Researcher: The starting design is a 73-residue minibinder against YhcF, a GntR-family transcriptional regulator.

Target: MKVIFDDKQPIFQQVAEVIEDDILNGVYNEGDQIISVSQFSKTSQINPATITKGIALLVNEGILYKKRGMGMYVHEGAKKKIMIKRRDRFYNELVQNLLDEAEKLKLNLNEVIEMIKQKKKELGYDEDNS

Starting binder: GFREMERLVREYKIWYGLFLERQNGILRAAMLLKFPQGKLHTFALKVPADISEEELDRVISAKLRQVIRIAQQ

This is the structural model for those sequences.
Amino acid sequence: MKVIFDDKQPIFQQVAEVIEDDILNGVYNEGDQIISVSQFSKTSQINPATITKGIALLVNEGILYKKRGMGMYVHEGAKKKIMIKRRDRFYNELVQNLLDEAEKLKLNLNEVIEMIKQKKKELGYDEDNS
Amino acid sequence: GFREMERLVREYKIWYGLFLERQNGILRAAMLLKFPQGKLHTFALKVPADISEEELDRVISAKLRQVIRIAQQ
């Protein structure tokens, strides 16, 4: 059973993001042992080296830590670090890309805002979802 | 086997991988889950290796229900 990942992003980054999402969403709490490289590989059919590379990013960022002989654990403060990183990426990459594309299409700010409101309505998001 | 787990994944249209491994009196169970909207989740748990199939199904399914609840937020 092979997991289908987005082909626009390196698989090891997507591995890291899955683990981050599980921390943000409360599947893993701080201090919890996470899924092992072997377990992740066996359930996903992703090469263990790729999973190791994704986990290494999170260790290097202080989101995970290794207990020798015990596996990988969620570091204290991991959720806050992930949130800060994701908000910075959202601003510097997603918002930037949105505005760059809007410039190419000659959409002014008000037109972009109205498009965002319309798309939110189409997706059925709750009005108090902020 | 995993009657309740299979019922849940079918009901919520979840694509899943399941891995079980016995070592030193412990059964380790791990899942990767892909929901219809593309969200992925993982979890792992440990239970005594002499656990019955029915009890294992119940433990896995309980964790799966928790993750389903999270994925629907």
């Amino acid at each position: 059973m092979k997991v289908i990942f987005d082909d626009k992003q390196p698989i090891f980054q997507q591995v890291a993001e899955v683990i981050e999402d599980d921390i943000l969403n409360g599947v893993y709490n701080e201090g919890d042992q996470i899924i092992s490289v072997s377990q992740f590989s066996k359930t996903s059919q992703i090469n263990p080296a790729t999973i190791t590379k994704g986990i290494a990013l999170l260790v290097n960022e202080g989101i995970l830590y290794k207990k020798r002989g015990m596996g990988m654990y969620v570091h204290e403060g991991a959720k806050k670090k992930i949130m800060i990183k994701r908000r910075d990426r959202f601003y510097n990459e997603l918002v930037q890309n949105l505005l760059d594309e809007a410039e190419k299409l000659k959409l002014n700010l008000n037109e972009v805002i109205e498009m965002i409101k319309q798309k939110k309505k189409e997706l059925g998001y709750d009005e108090d979802n902020s | 086997g995993f009657r309740e787990m299979e019922r849940l994944v079918r009901e919520y249209k979840i694509w899943y991988g399941l891995f079980l491994e016995r070592q030193n009196g412990i059964l380790r169970a791990a899942m990767l889950l892909k929901f219809p909207q593309g969200k992925l989740h993982t979890f792992a748990l440990k239970v005594p290796a002499d656990i019955s199939e029915e009890e294992l199904d119940r433990v896995i399914s309980a964790k799966l229900r928790q993750v389903i609840r999270i994925a629907q937020q």

How does it sit?

Modeller: It lays three strands against the target. On strand 1, binder W15 covers target M1, K2 and V3, while F19 meets target Q39 and K42. On strand 2, A30 rests on target I35 and Q39, and L32 on target V3 and F40. On strand 3, L40 touches target V3, F5 and V18, while H41 and T42 hydrogen-bond to target D22. All structures and effects here are computed predictions, not measurements.

Researcher: Does R28->L make the binder less effective at binding?

Modeller: Yes, it is predicted to be far less effective. Binder R28, on strand 2, only grazes target Q39, yet the leucine variant has no reliable placement on the target. So faint a contact does not explain the loss.

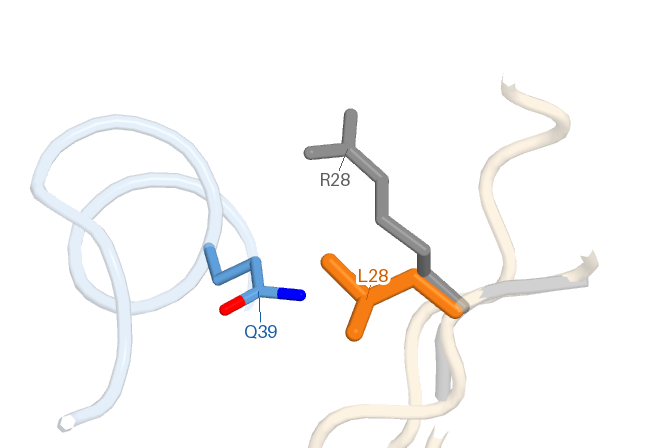
R28->L near target Q39, with the old side chain gray, the new one orange and target residues blue. In every panel, a dashed line is a polar contact in that particular model; the discussion ignores those that don't recur across predictions.

Researcher: If L40->R and K46->N went in, would the complex be more or less stable?

Modeller: Less stable, as modelled. On strand 3, the arginine keeps target F5 and V18, trades V3 for I4 and hydrogen-bonds to Q14. Binder position 46 skims target Q33 either way. A charge on a hydrophobic patch may be the cost, but neither substitution is isolated.

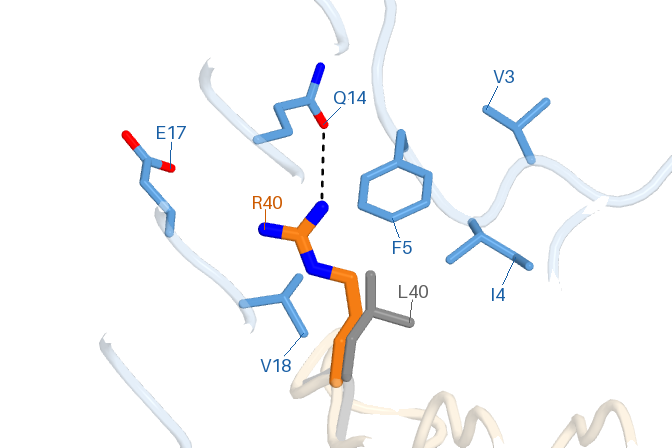
L40->R among target V3, I4, F5, Q14 and V18.

Researcher: Is the F19->D variant a weaker or stronger partner?

Modeller: Much stronger, the prediction suggests, and it becomes the parent sequence. Phenylalanine simply lay against target Q39 and K42. Aspartate keeps those contacts and adds hydrogen bonds to Q39 and a salt bridge to K42. Nearby, binder E21 also engages target S38, Q39 and K42. This polar, positively charged patch seems to suit a carboxylate better than a ring.

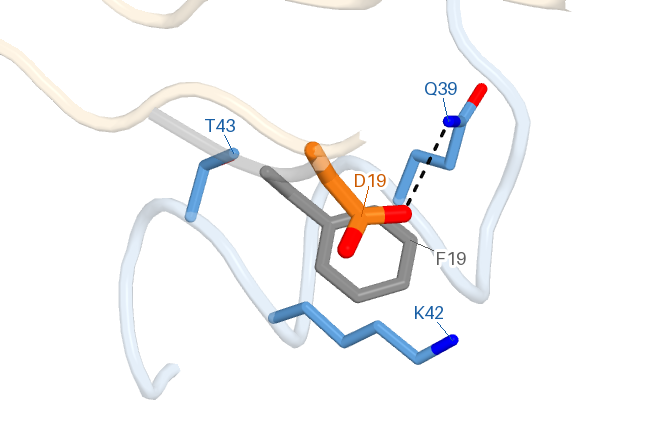
F19->D beside target Q39, K42 and T43.

Researcher: Which direction does binding move with L18->V and D19->P?

Modeller: Sharply downward, in the prediction. On strand 1, valine gives up L18's light touch on target T43. Proline keeps a backbone hydrogen bond to target Q39, but binder positions 19 and 21 both lose their salt bridges to target K42. Lost charge pairing is a plausible cause, though valine may contribute.

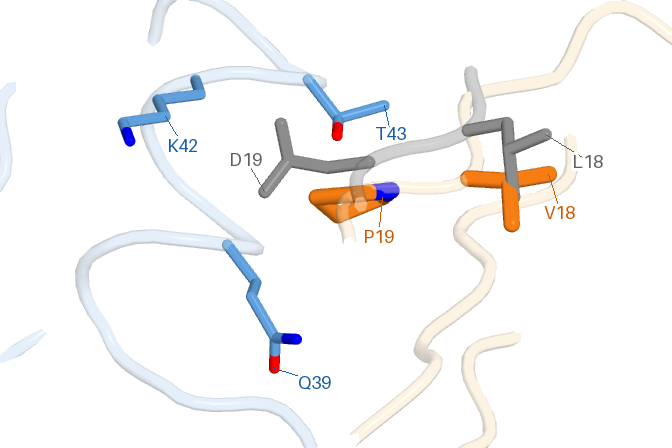
L18->V and D19->P with target Q39, K42 and T43.

Researcher: What is the expected outcome of F43->D?

Modeller: Probably greatly diminished binding. Binder F43, on strand 3, only brushes target V27 and Y28, and the variant finds no dependable docking position. Perhaps the ring supports the binder's own fold in a way aspartate cannot.

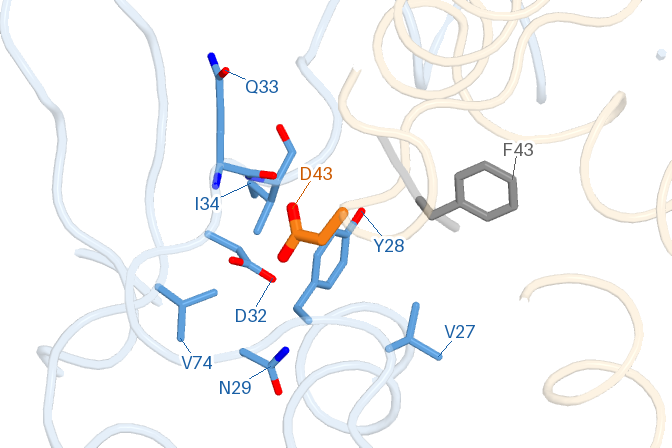
F43->D near target V27, Y28 and D32.

Researcher: Compare the L40->F variant with the parent sequence: which binds more tightly?

Modeller: Neither; their predicted binding looks equivalent, so leucine stays. Phenylalanine keeps target F5 and V18 and also reaches V3. The patch appears to accept either hydrophobic side chain without rewarding extra bulk.

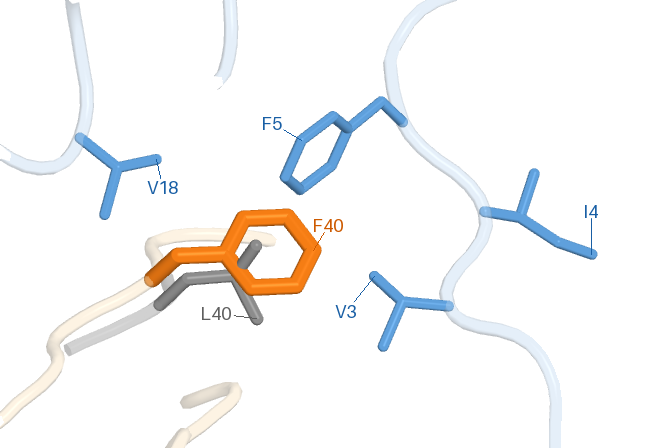
L40->F against target V3, F5 and V18.

Researcher: Does T42->N render the binder less effective?

Modeller: Yes, far less, by prediction, and no convincing complex forms. Binder T42 hydrogen-bonds to target D22 and Y28 while nestling against I35 and F40. Threonine offers both a hydroxyl and a methyl group and favors strands. Asparagine is polar too, but probably cannot match that fit.

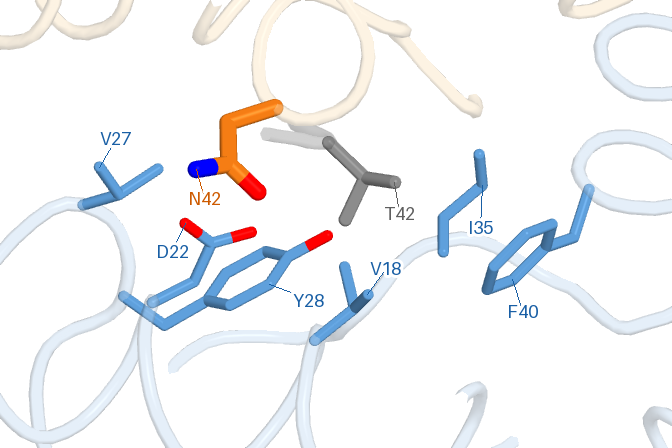
T42->N among target D22, Y28, I35 and F40.

Researcher: With L18->P and L40->F, would the complex be more or less stable?

Modeller: Much less stable, as computed. Binder position 18 still grazes target T43, and binder F40 again adds target V3. Since L40->F alone was neutral, proline is the likely cause. It lacks a backbone amide hydrogen and may distort strand 1.

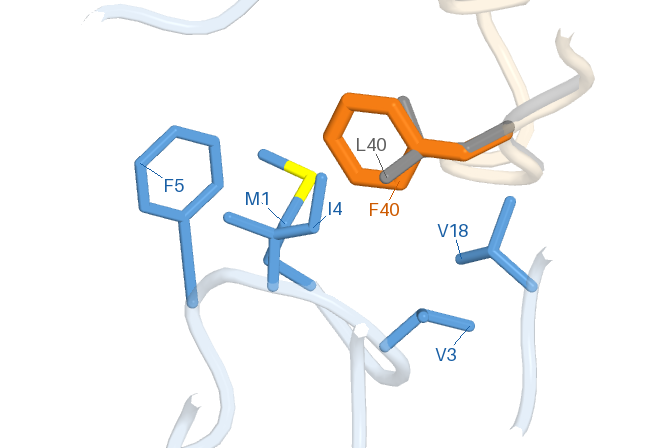
L40->F with target M1, V3, F5 and V18.

Researcher: Is the variant with W15->V and D19->F a weaker or stronger partner?

Modeller: Far weaker, it appears from the model. Valine keeps target M1 but loses V3. Phenylalanine forfeits the polar bonds to target Q39 and K42, and binder E21 disengages too. Reversing the earlier gain at position 19 could account for this, leaving valine's share unknown.

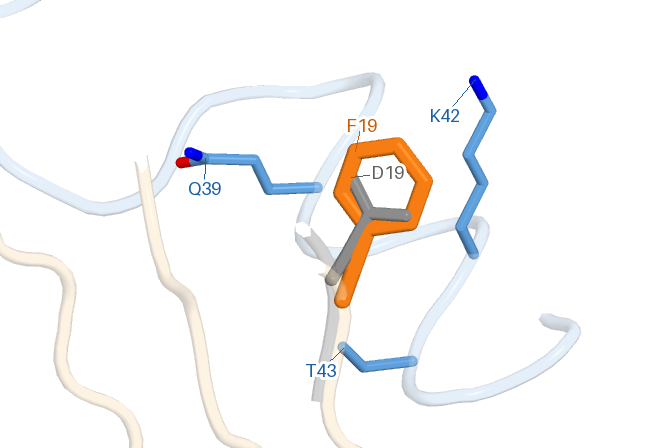
D19->F beside target Q39, K42 and T43.

Researcher: Which way does binding move with Q23->E and I26->F?

Modeller: Upward, in the prediction, and both join the parent sequence. Neither position 23 on strand 1 nor 26 on strand 2 holds a lasting target contact, before or after. Binder R28 now leans on target Q39, so the effect may be indirect, but the contacts do not show which substitution matters.

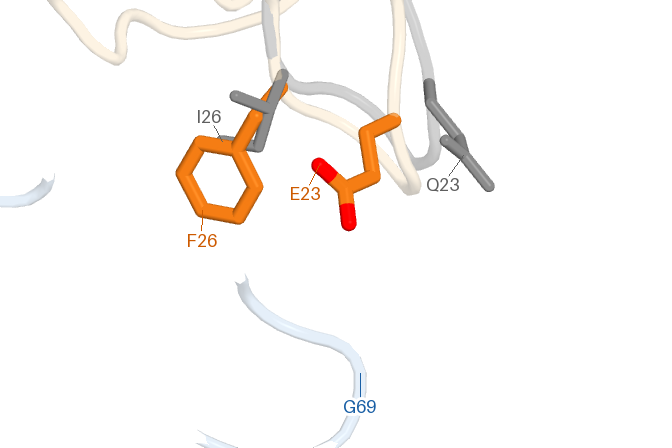
Q23->E and I26->F with target G69.

Researcher: What should we expect from L20->F and K46->R?

Modeller: Essentially unchanged binding is expected, so neither is kept. Binder position 20 stays at the fringe of target Q39, and position 46 at the fringe of target Q33 and M70. Binder D19 loses its packing against target K42, with no evident net cost.

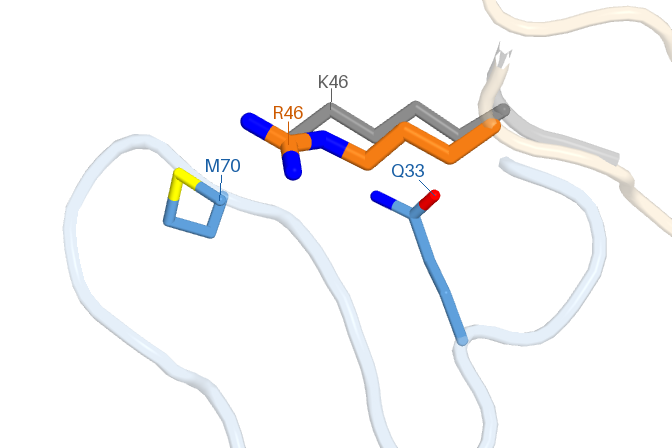
K46->R near target Q33 and M70.

Researcher: Which binds more tightly, the parent sequence or the variant with L20->N and A30->Y?

Modeller: The parent sequence, by a wide predicted margin; the variant cannot be placed reliably. Binder A30 sits against target I35 and Q39, where tyrosine may not fit. Binder L20 hardly reaches Q39, but making it polar could unsettle the fold, so either substitution may be responsible.

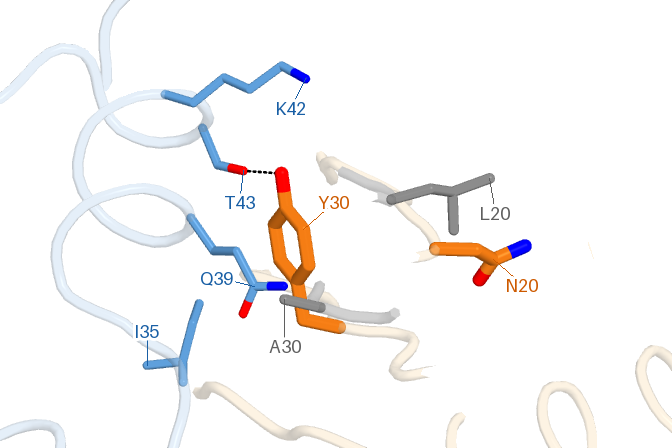
L20->N and A30->Y near target I35, Q39 and K42.

Researcher: Do T42->I and Q66->Y make the binder less effective?

Modeller: Yes, much less, as modelled. Isoleucine preserves packing on target I35 and F40 and the backbone bond to D22, but loses the side-chain bond to D22 and all bonding to Y28. On helix 2, tyrosine skims target N25, G26 and V27, where glutamine skimmed G26. Salt bridges to target D21 and K42 also vanish. The missing hydroxyl is a reasonable suspect, consistent with T42->N, though not isolated here.

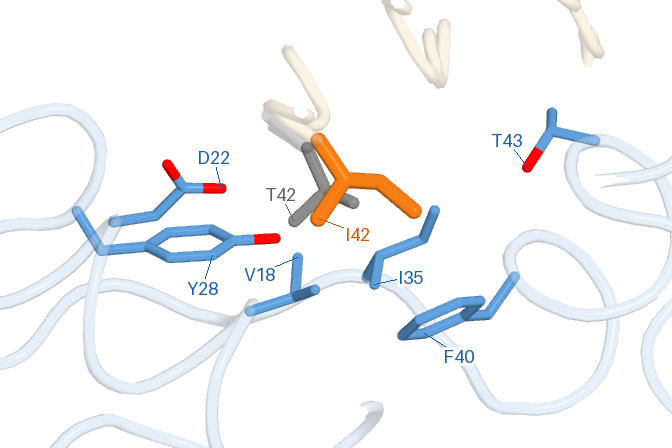
T42->I among target D22, Y28, I35 and F40.

Researcher: If K39->Y and A44->Y went in, would the complex be more or less stable?

Modeller: Far less stable, by prediction, with no trustworthy arrangement of the partners. On strand 3, binder K39 pairs with target D21, while A44 lies just off target Y28, Q33, I34 and I35. Removing the charge, crowding the alanine's space, or both could explain it.

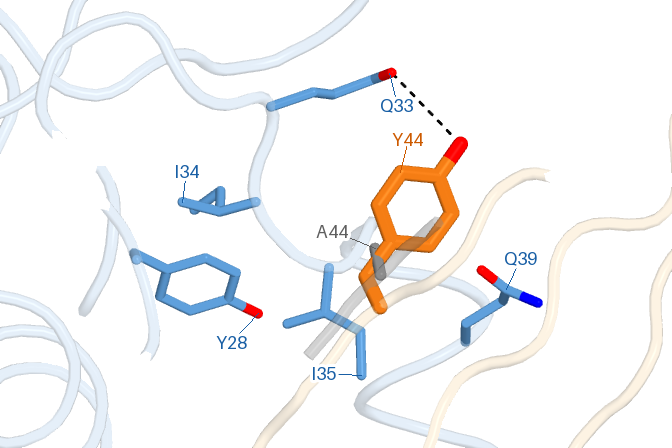
A44->Y beside target Y28, Q33, I34 and I35.

Researcher: Do D19->T and K63->F give a weaker or stronger partner?

Modeller: A much weaker one, the model suggests. Threonine still hydrogen-bonds to target Q39 and touches K42 and T43, but loses the backbone bond and the salt bridge. On helix 2, phenylalanine drops K63's hydrogen bond to the backbone of target V27. Either loss could matter.

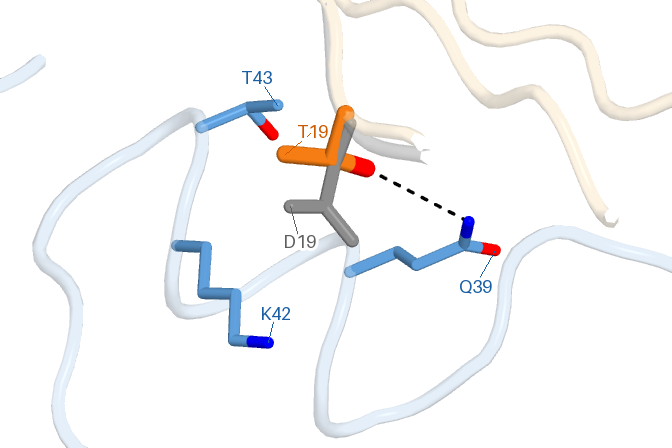
D19->T beside target Q39, K42 and T43.

Researcher: Which direction does binding move with W15->E and R28->L?

Modeller: Upward, as computed, and both enter the parent sequence. Glutamate touches target M1 as tryptophan did. Leucine keeps arginine's packing and backbone bond with target Q39 and adds Q33. Binder E21, A44 and K46 gain contacts with target S36, I34 and Y73, respectively. R28->L alone did far worse in the starting design, so its effect seems to depend on E15, the substitutions kept since, or both.

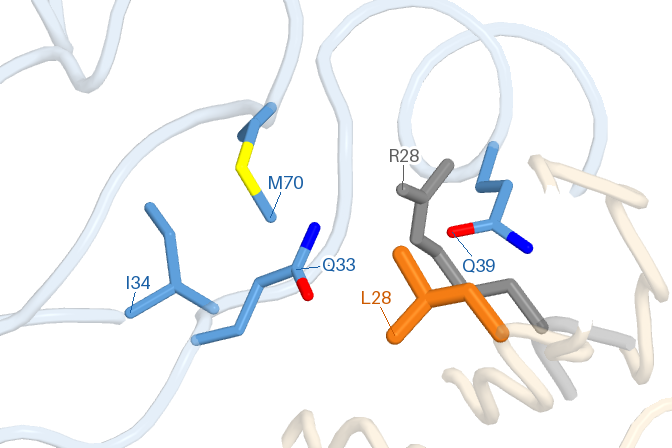
R28->L among target Q33, I34, Q39 and M70.

Researcher: What is the expected outcome of K46->T?

Modeller: Probably unchanged binding, so lysine stays. Threonine keeps the hydrogen bond to target Q33 but not Y73. Binder D19 also loses its salt bridge to target K42, and E21 its bond to target S36. The contacts do not explain the tolerance, which cautions against crediting that salt bridge alone for aspartate's advantage.

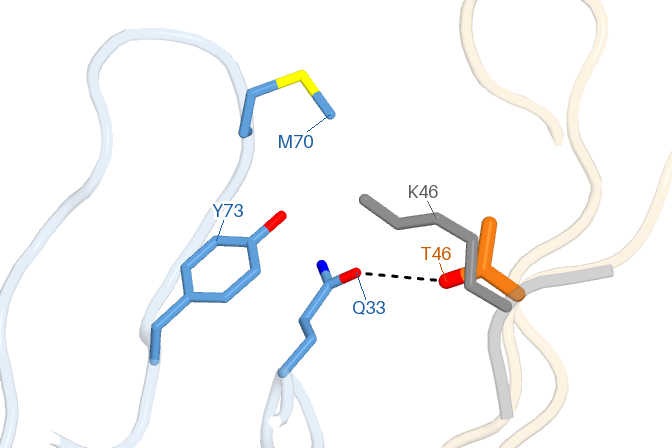
K46->T near target Q33, M70 and Y73.

Researcher: Which design ranks highest overall?

Modeller: The one carrying W15->E, F19->D, Q23->E, I26->F and R28->L. It is predicted to bind far better than the start, with a confidently modelled interface.

Its sequence: GFREMERLVREYKIEYGLDLERENGFLLAAMLLKFPQGKLHTFALKVPADISEEELDRVISAKLRQVIRIAQQ

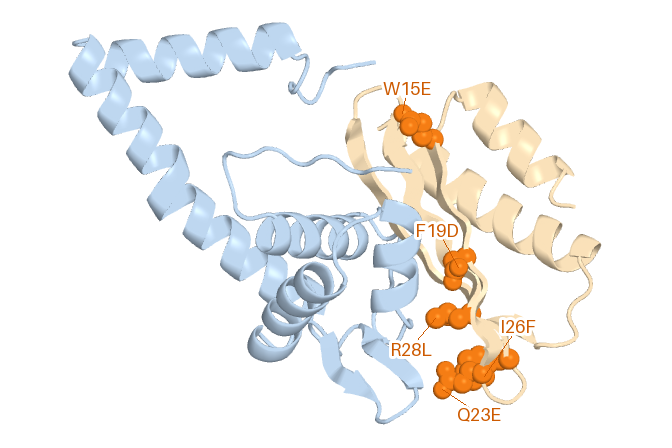
The final complex, with the target pale blue, the binder pale orange and side chains that differ from the start as orange spheres.

Researcher: What does this target want from a binder?

Modeller: The predictions favor aspartate at binder position 19, facing target Q39 and K42 with binder E21 alongside, and threonine at 42, combining hydrogen bonds around target D22 and Y28 with packing on I35 and F40. Single substitutions support both choices. Binder position 40 suits leucine or phenylalanine against target F5 and V18, and position 43 favors phenylalanine over aspartate.

Paired substitutions suggest, less firmly, keeping binder positions 30 and 44 small, and lysines at 39 and 63 for target D21 and the V27 backbone. Binder E23 with F26, and E15 with L28, are supported only as pairs. The predictions argue against proline in strand 1 at 18 or 19, a return to phenylalanine at 19, replacing T42 and, tentatively, a charge at 40.